A nanobody against a DUF721 domain-containing protein

The target was a DUF721 domain-containing protein from Comamonadaceae, with this sequence: MEAPYLAHFAERIGISNSLRIAIDDVLPIGIRAYVKAGPWDEGNWCLLAENNSVAAKLRQLQPTLEAHLRTKGWDIKSTRIKVVKTDNA

The starting binder was a nanobody of 118 residues: QVQLQESGGGLVQPGGSLRLSCAASGSTSSILIMGWYRQVPGKERELVATIQDNGRTNFADSARGRFTISRGNAKNTVYLQMNNLKPEDTAVYYCWSIRRSRLNERTWGQGTQVTVSS

Modelled complex:
Amino acid sequence: MEAPYLAHFAERIGISNSLRIAIDDVLPIGIRAYVKAGPWDEGNWCLLAENNSVAAKLRQLQPTLEAHLRTKGWDIKSTRIKVVKTDNA
Amino acid sequence: QVQLQESGGGLVQPGGSLRLSCAASGSTSSILIMGWYRQVPGKERELVATIQDNGRTNFADSARGRFTISRGNAKNTVYLQMNNLKPEDTAVYYCWSIRRSRLNERTWGQGTQVTVSS
């Protein structure tokens, strides 16, 4: 494994955490604790929802989230929502 | 664009301390992450520490507990305080940054030599 690959992984985590912070004030207060930063990959950002109900709300918010990020000068292409695999349904 | 200028490297005895500085100039308001990598000859660069524009920090295991990173907000300067230095910390230390407006680009400084030797 090349060392640049490992370094880029750490940088991608930093970018994703910063994006999660950047959208915090756009997220309804009741779901903030259930939305986590997910992978960043070449302009595509994944948000992790802790259950299907949070994921559904995030999907409704995606245009607002993306517009907010772009208005703040963030270089993003798209967002994607994934449900974290837990015992929740 | 952003330009990065390192300073503070040098020769120090084991157990000693150094403070590296990195001054950013240019379009600094878009800087999201700044930090330090280091490179030993014949090896690839490795992450040392990062600091985000919100103050959040991250450290490689080799630096945790001995190094701290801080930011002079008004000057767009980042500091790496290196304490209890060991011979294995000898490397060229590079400042780097990421701008939120160009997340796939990295800006690198020229590097500053740190040598830990008796």

Residues are numbered sequentially along each chain, not by an antibody scheme. The site on the target comprised a helical stretch from Ala7 to Ser18, Trp40 on a strand, a loop at Glu42, and the segment from Lys72 to Asp75. All structures and outcomes described here were computed, and none was tested by experiment. Each design was made from the best so far, called the working design, and compared with it.

The first design put tryptophan in place of the binder's Gln52, which hydrogen-bonded to target Ser18 from CDR2, and tyrosine in place of CDR3's Trp96, which lay against target Glu11. Predicted affinity increased, and both edits were kept. Trp52 rested on the target's Gly14 and Ile15, and Tyr96 added a hydrogen bond to Glu11, although CDR1 lost some helix contacts. Glycine leaves room for a broad ring, and a hydroxyl suits a carboxylate, so either edit may have helped.

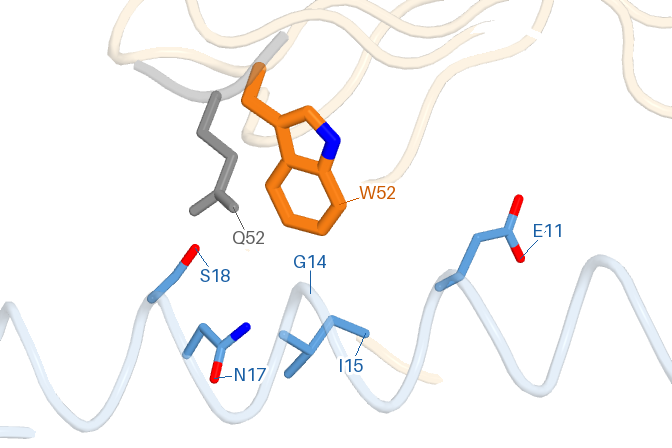
Tryptophan in place of Gln52 near target Gly14, Ile15 and Ser18, with the old side chain gray, the new one orange and target residues blue. These views use one predicted model apiece and draw its polar contacts as dashes; the discussion ignores those that don't recur across predictions.

The next edit was valine in place of CDR3's Arg106, which formed a salt bridge with target Glu11 and a hydrogen bond with His8. In the model, this greatly impaired binding, and no reliable pose emerged. Short, uncharged valine presumably could replace neither interaction.

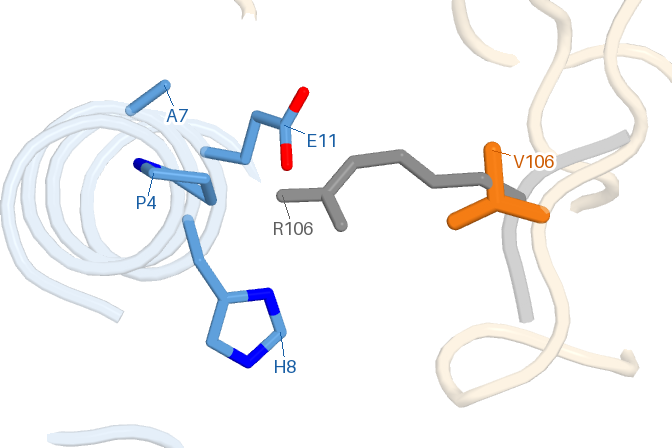
Valine in place of Arg106, overlaid on the earlier pose near target His8 and Glu11.

Lysine was then tried in place of CDR3's Arg100, which lay against target Gly73 and Trp74 and bonded backbone to backbone with Asp75. The binder was predicted to bind better, and the edit was carried forward. Lys100 retained those contacts and added a hydrogen bond to the backbone of target Lys72, which its compact amine may have reached more easily.

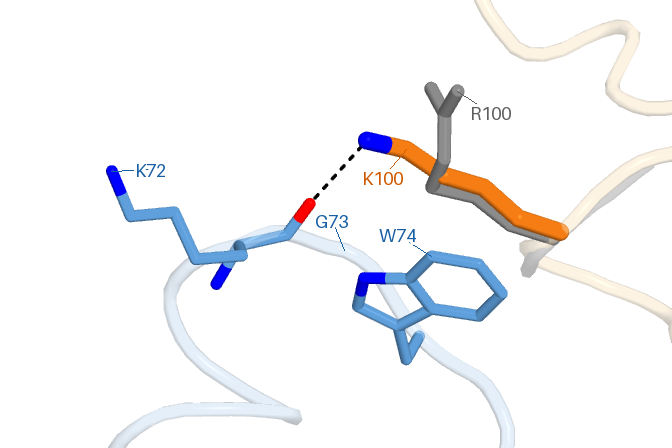
Lysine in place of Arg100 beside target Lys72, Gly73 and Trp74.

Another design put tryptophan in place of both CDR1's Ile33, which grazed target Glu11 and Ile15, and the binder's Lys100, which ran along target Lys72 to Asp75. Computed affinity fell sharply, and the binder could not be placed with confidence. Either ring may have been too bulky, and the lysine's amine was also gone.

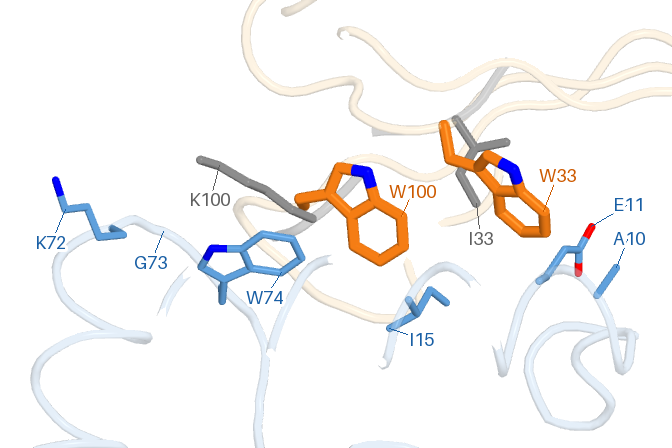
Tryptophan in place of Ile33 and Lys100, overlaid on the earlier pose near target Glu11, Ile15 and Trp74.

CDR3's Leu103 nestled against target Ile15, Trp40 and Trp74 and made a backbone hydrogen bond to Asp75, while the binder's Arg106 engaged target Glu11 and the backbone of Leu6. Tyrosine in place of Leu103, with lysine in place of Arg106, appeared in the model to weaken binding severely. No dependable pose remained. Tyrosine may have overfilled the hydrophobic patch, or lysine may have been a poor substitute for arginine's forked tip.

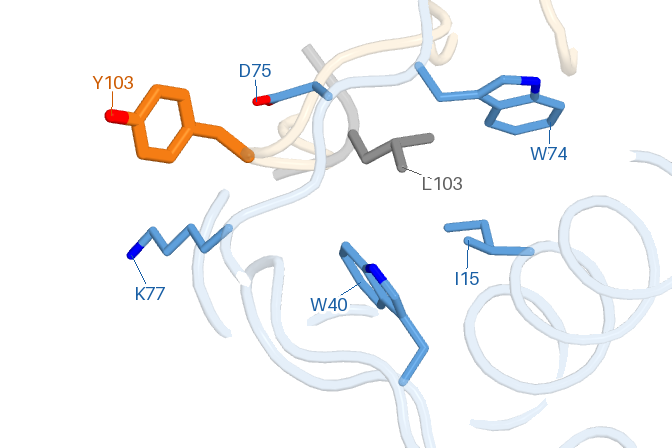
Tyrosine in place of Leu103, overlaid on the earlier pose near target Ile15, Trp40 and Trp74.

The following design had alanine in place of the binder's Trp52, which covered target Glu11, Gly14 and Ile15, and lysine in place of its Tyr96, hydrogen-bonded to Glu11. It was expected to bind worse. The pose shifted, CDR1 regained helix contacts and Lys96 formed a salt bridge with Glu11, but Ala52 only brushed Ser18. The new charge pair apparently did not make up for losing two aromatic rings.

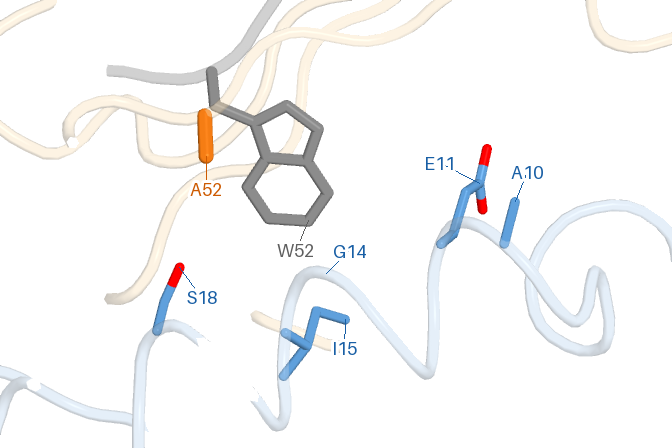
Alanine in place of Trp52 near target Glu11, Gly14, Ile15 and Ser18.

Isoleucine was next put in place of CDR1's Leu32, which touched target Trp74. Predicted affinity rose, and this became the working design. Ile32 reached both Trp74 and Ile15, the binder's Ile33 settled against Glu11 and Gly14, and its Trp52 traded Ile15 for Ile13. Moving the side chain's branch point seems to have seated CDR1 more closely on the helix.

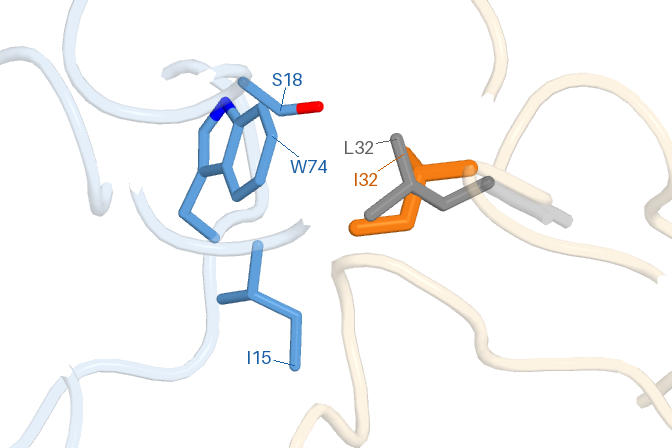
Isoleucine in place of Leu32 near target Ile15, Ser18 and Trp74.

Valine was tried in place of the binder's Leu103, which contacted target Ile15, Trp40, Trp74 and Asp75. The edit impaired modeled binding. Val103 still met the three hydrophobic residues but lost Asp75, including the backbone hydrogen bond. The shorter side chain may have drawn the loop out of position.

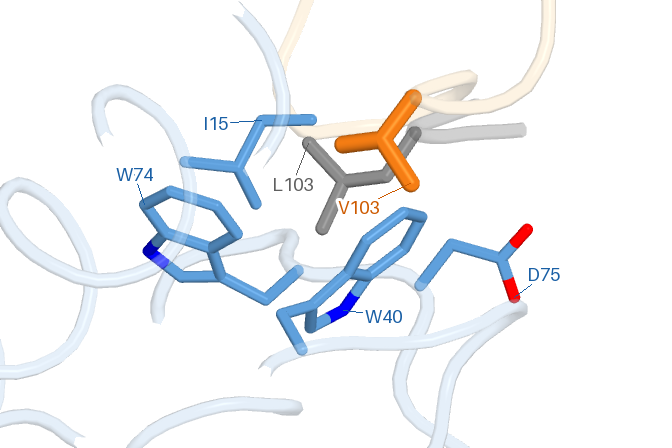
Valine in place of Leu103 among target Ile15, Trp40, Trp74 and Asp75.

One design combined tyrosine in place of CDR2's Asp53, hydrogen-bonded to target Ser18, with proline in place of CDR3's Ser101, which skimmed target Gly73 and Asp75. The binder was predicted to bind far worse. Tyr53 hardly met Ser18, and although Pro101 gained a backbone bond to Asp75, the binder's Lys100 and Leu103 lost theirs. Rigid proline may have reshaped the loop, but the lost Ser18 bond could also have mattered.

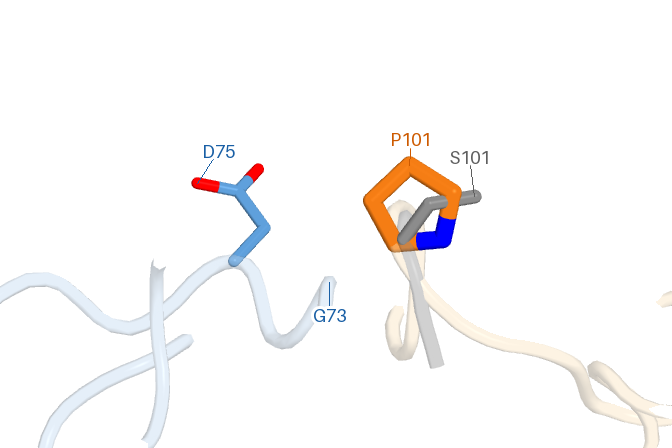
Proline in place of Ser101 beside target Gly73 and Asp75.

Leucine was then put in place of CDR3's Ile98, which lay against target Glu11. Computed affinity decreased greatly. Leu98 touched Ile15 instead, and the binder's Ile32, Ile33 and Trp52 each lost a helix contact. The position appeared sensitive to shape, since even an isomer disturbed the surrounding fit.

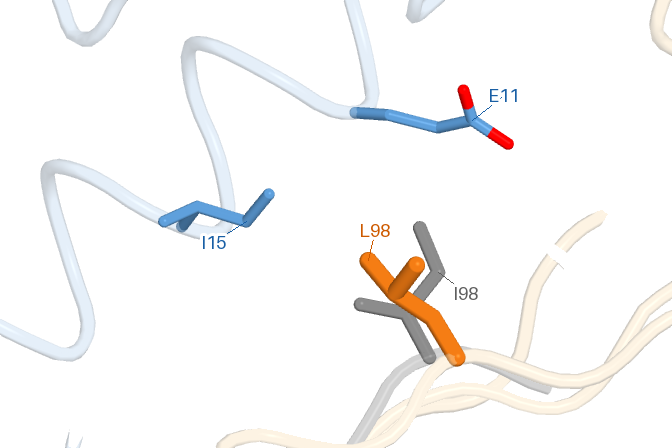
Leucine in place of Ile98 near target Glu11 and Ile15.

Two CDR3 edits followed: threonine in place of Arg99, which had no lasting target contact, and glycine in place of Ser101, at the fringe of target Gly73 and Asp75. Together they enhanced binding in the model, and both were retained. The contacts at these positions were unchanged and did not explain the gain, though glycine may have eased the loop's turn.

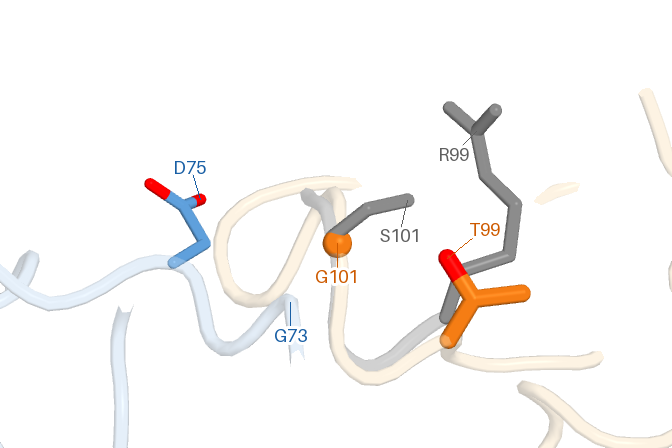
Threonine in place of Arg99 and glycine in place of Ser101, with target Gly73 and Asp75.

Tyrosine was tried in place of the binder's Arg106, the salt-bridge partner of target Glu11. The design was expected to bind much worse, and its pose was uncertain. Like valine, tyrosine lacked the positive charge that this position seemed to need.

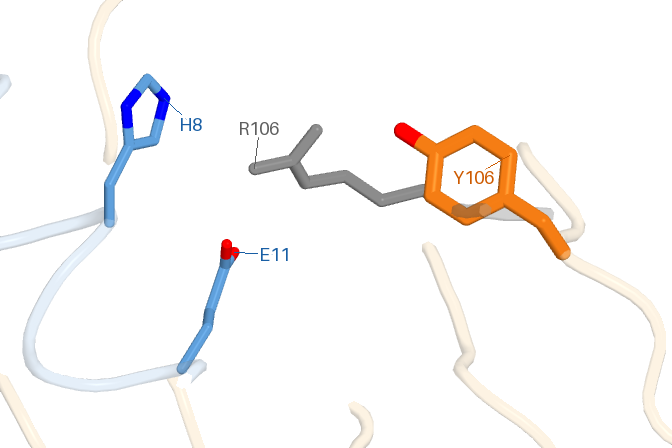
Tyrosine in place of Arg106, overlaid on the earlier pose near target His8 and Glu11.

The next design put glutamine in place of CDR2's Asn54, which made no consistent target contact, and tyrosine in place of the binder's Ile98, against target Glu11. Predicted affinity dropped steeply, with no credible pose. Crowding by the ring was a plausible cause, though this design alone could not separate the edits.

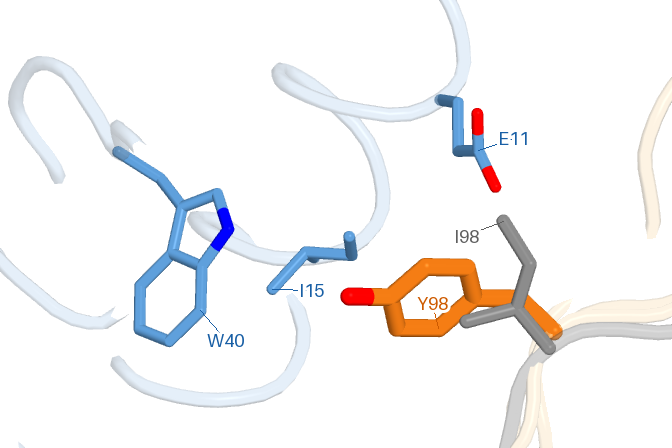
Tyrosine in place of Ile98 near target Glu11, Ile15 and Trp40.

Glutamine in place of the binder's Asn54 was also paired with threonine in place of CDR3's Asn104, which touched target Glu42. Modeled binding was about the same, and the working design stood. Gln54 reached target Ile21, Thr104 met Trp40 as well as Glu42, and the binder's Ile98 added Ile15. These extra contacts evidently brought no net benefit.

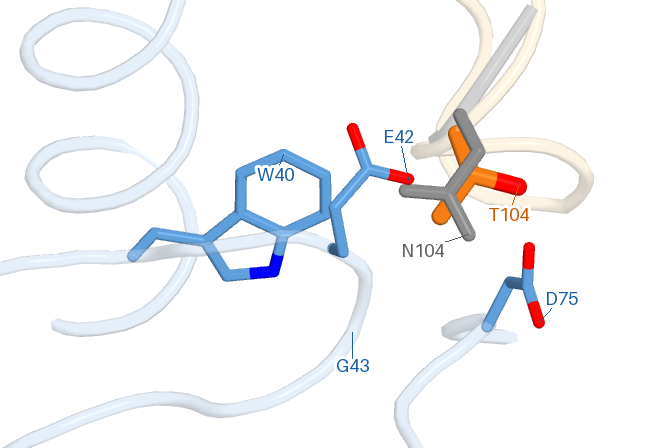
Threonine in place of Asn104 near target Trp40 and Glu42.

Tyrosine in place of the binder's Ile98, beside target Glu11, was then tried alone. The binder was predicted to bind far worse and found no trustworthy pose. This edit was therefore enough to account for the earlier loss with Gln54. Together with the leucine result, it suggested a space closely fitted to isoleucine.

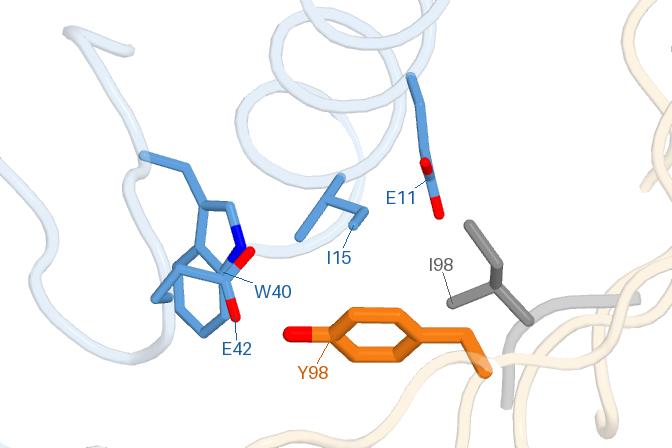
Tyrosine in place of Ile98 with target Glu11, Ile15, Trp40 and Glu42.

A further design had histidine in place of the binder's Asp53, now only grazing target Ser18, and serine in place of its Leu103, set against target Ile15, Trp40, Trp74 and Asp75. Computed affinity decreased sharply, and no pose was well defined. Small, polar serine probably left the hydrophobic patch uncovered, although histidine may have contributed.

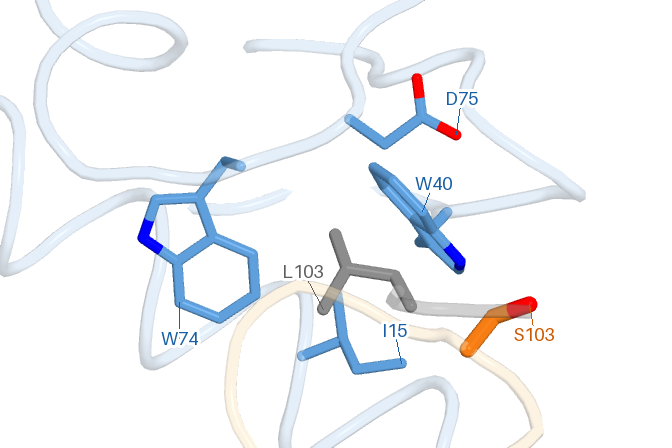
Serine in place of Leu103, shown with target Ile15, Trp40, Trp74 and Asp75.

The best design overall carried Ile32, Trp52, Tyr96, Thr99, Lys100 and Gly101. It had a confidently modeled interface and was predicted to bind far better than the starting nanobody. Its sequence was: QVQLQESGGGLVQPGGSLRLSCAASGSTSSIIIMGWYRQVPGKERELVATIWDNGRTNFADSARGRFTISRGNAKNTVYLQMNNLKPEDTAVYYCYSITKGRLNERTWGQGTQVTVSS

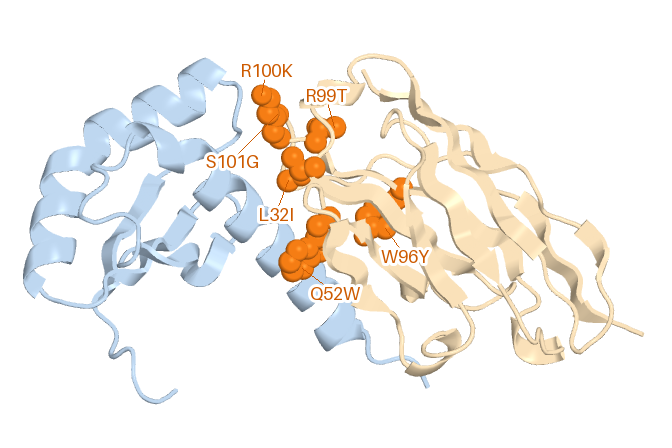
The final complex, with the target pale blue, the binder pale orange and the side chains that differ from the start as orange spheres.

The predictions favored a binder that surrounded target Glu11, with a salt bridge from Arg106, hydrogen bonds from Tyr96 and framework Tyr37, and close packing from Ile98. The target's hydrophobic patch of Ile15, Trp40 and Trp74 was best served by medium-sized aliphatic side chains, leucine at binder position 103 and isoleucine at 32. Tryptophan at 52, introduced together with Tyr96, covered the helix at target Gly14. Lysine at 100 reached the backbone of target Lys72, while the backbones of binder residues 100 and 103 held Asp75.

The predictions disfavored uncharged residues at binder position 106, leucine or tyrosine at 98, and a shorter side chain at 103. Designs with tryptophans at 33 and 100, with tyrosine at 103 and lysine at 106, or with tyrosine at 53 and proline at 101 also fared poorly, though these edits were tested only in pairs. Modest polar edits at 54 and 104 were tolerated without gain.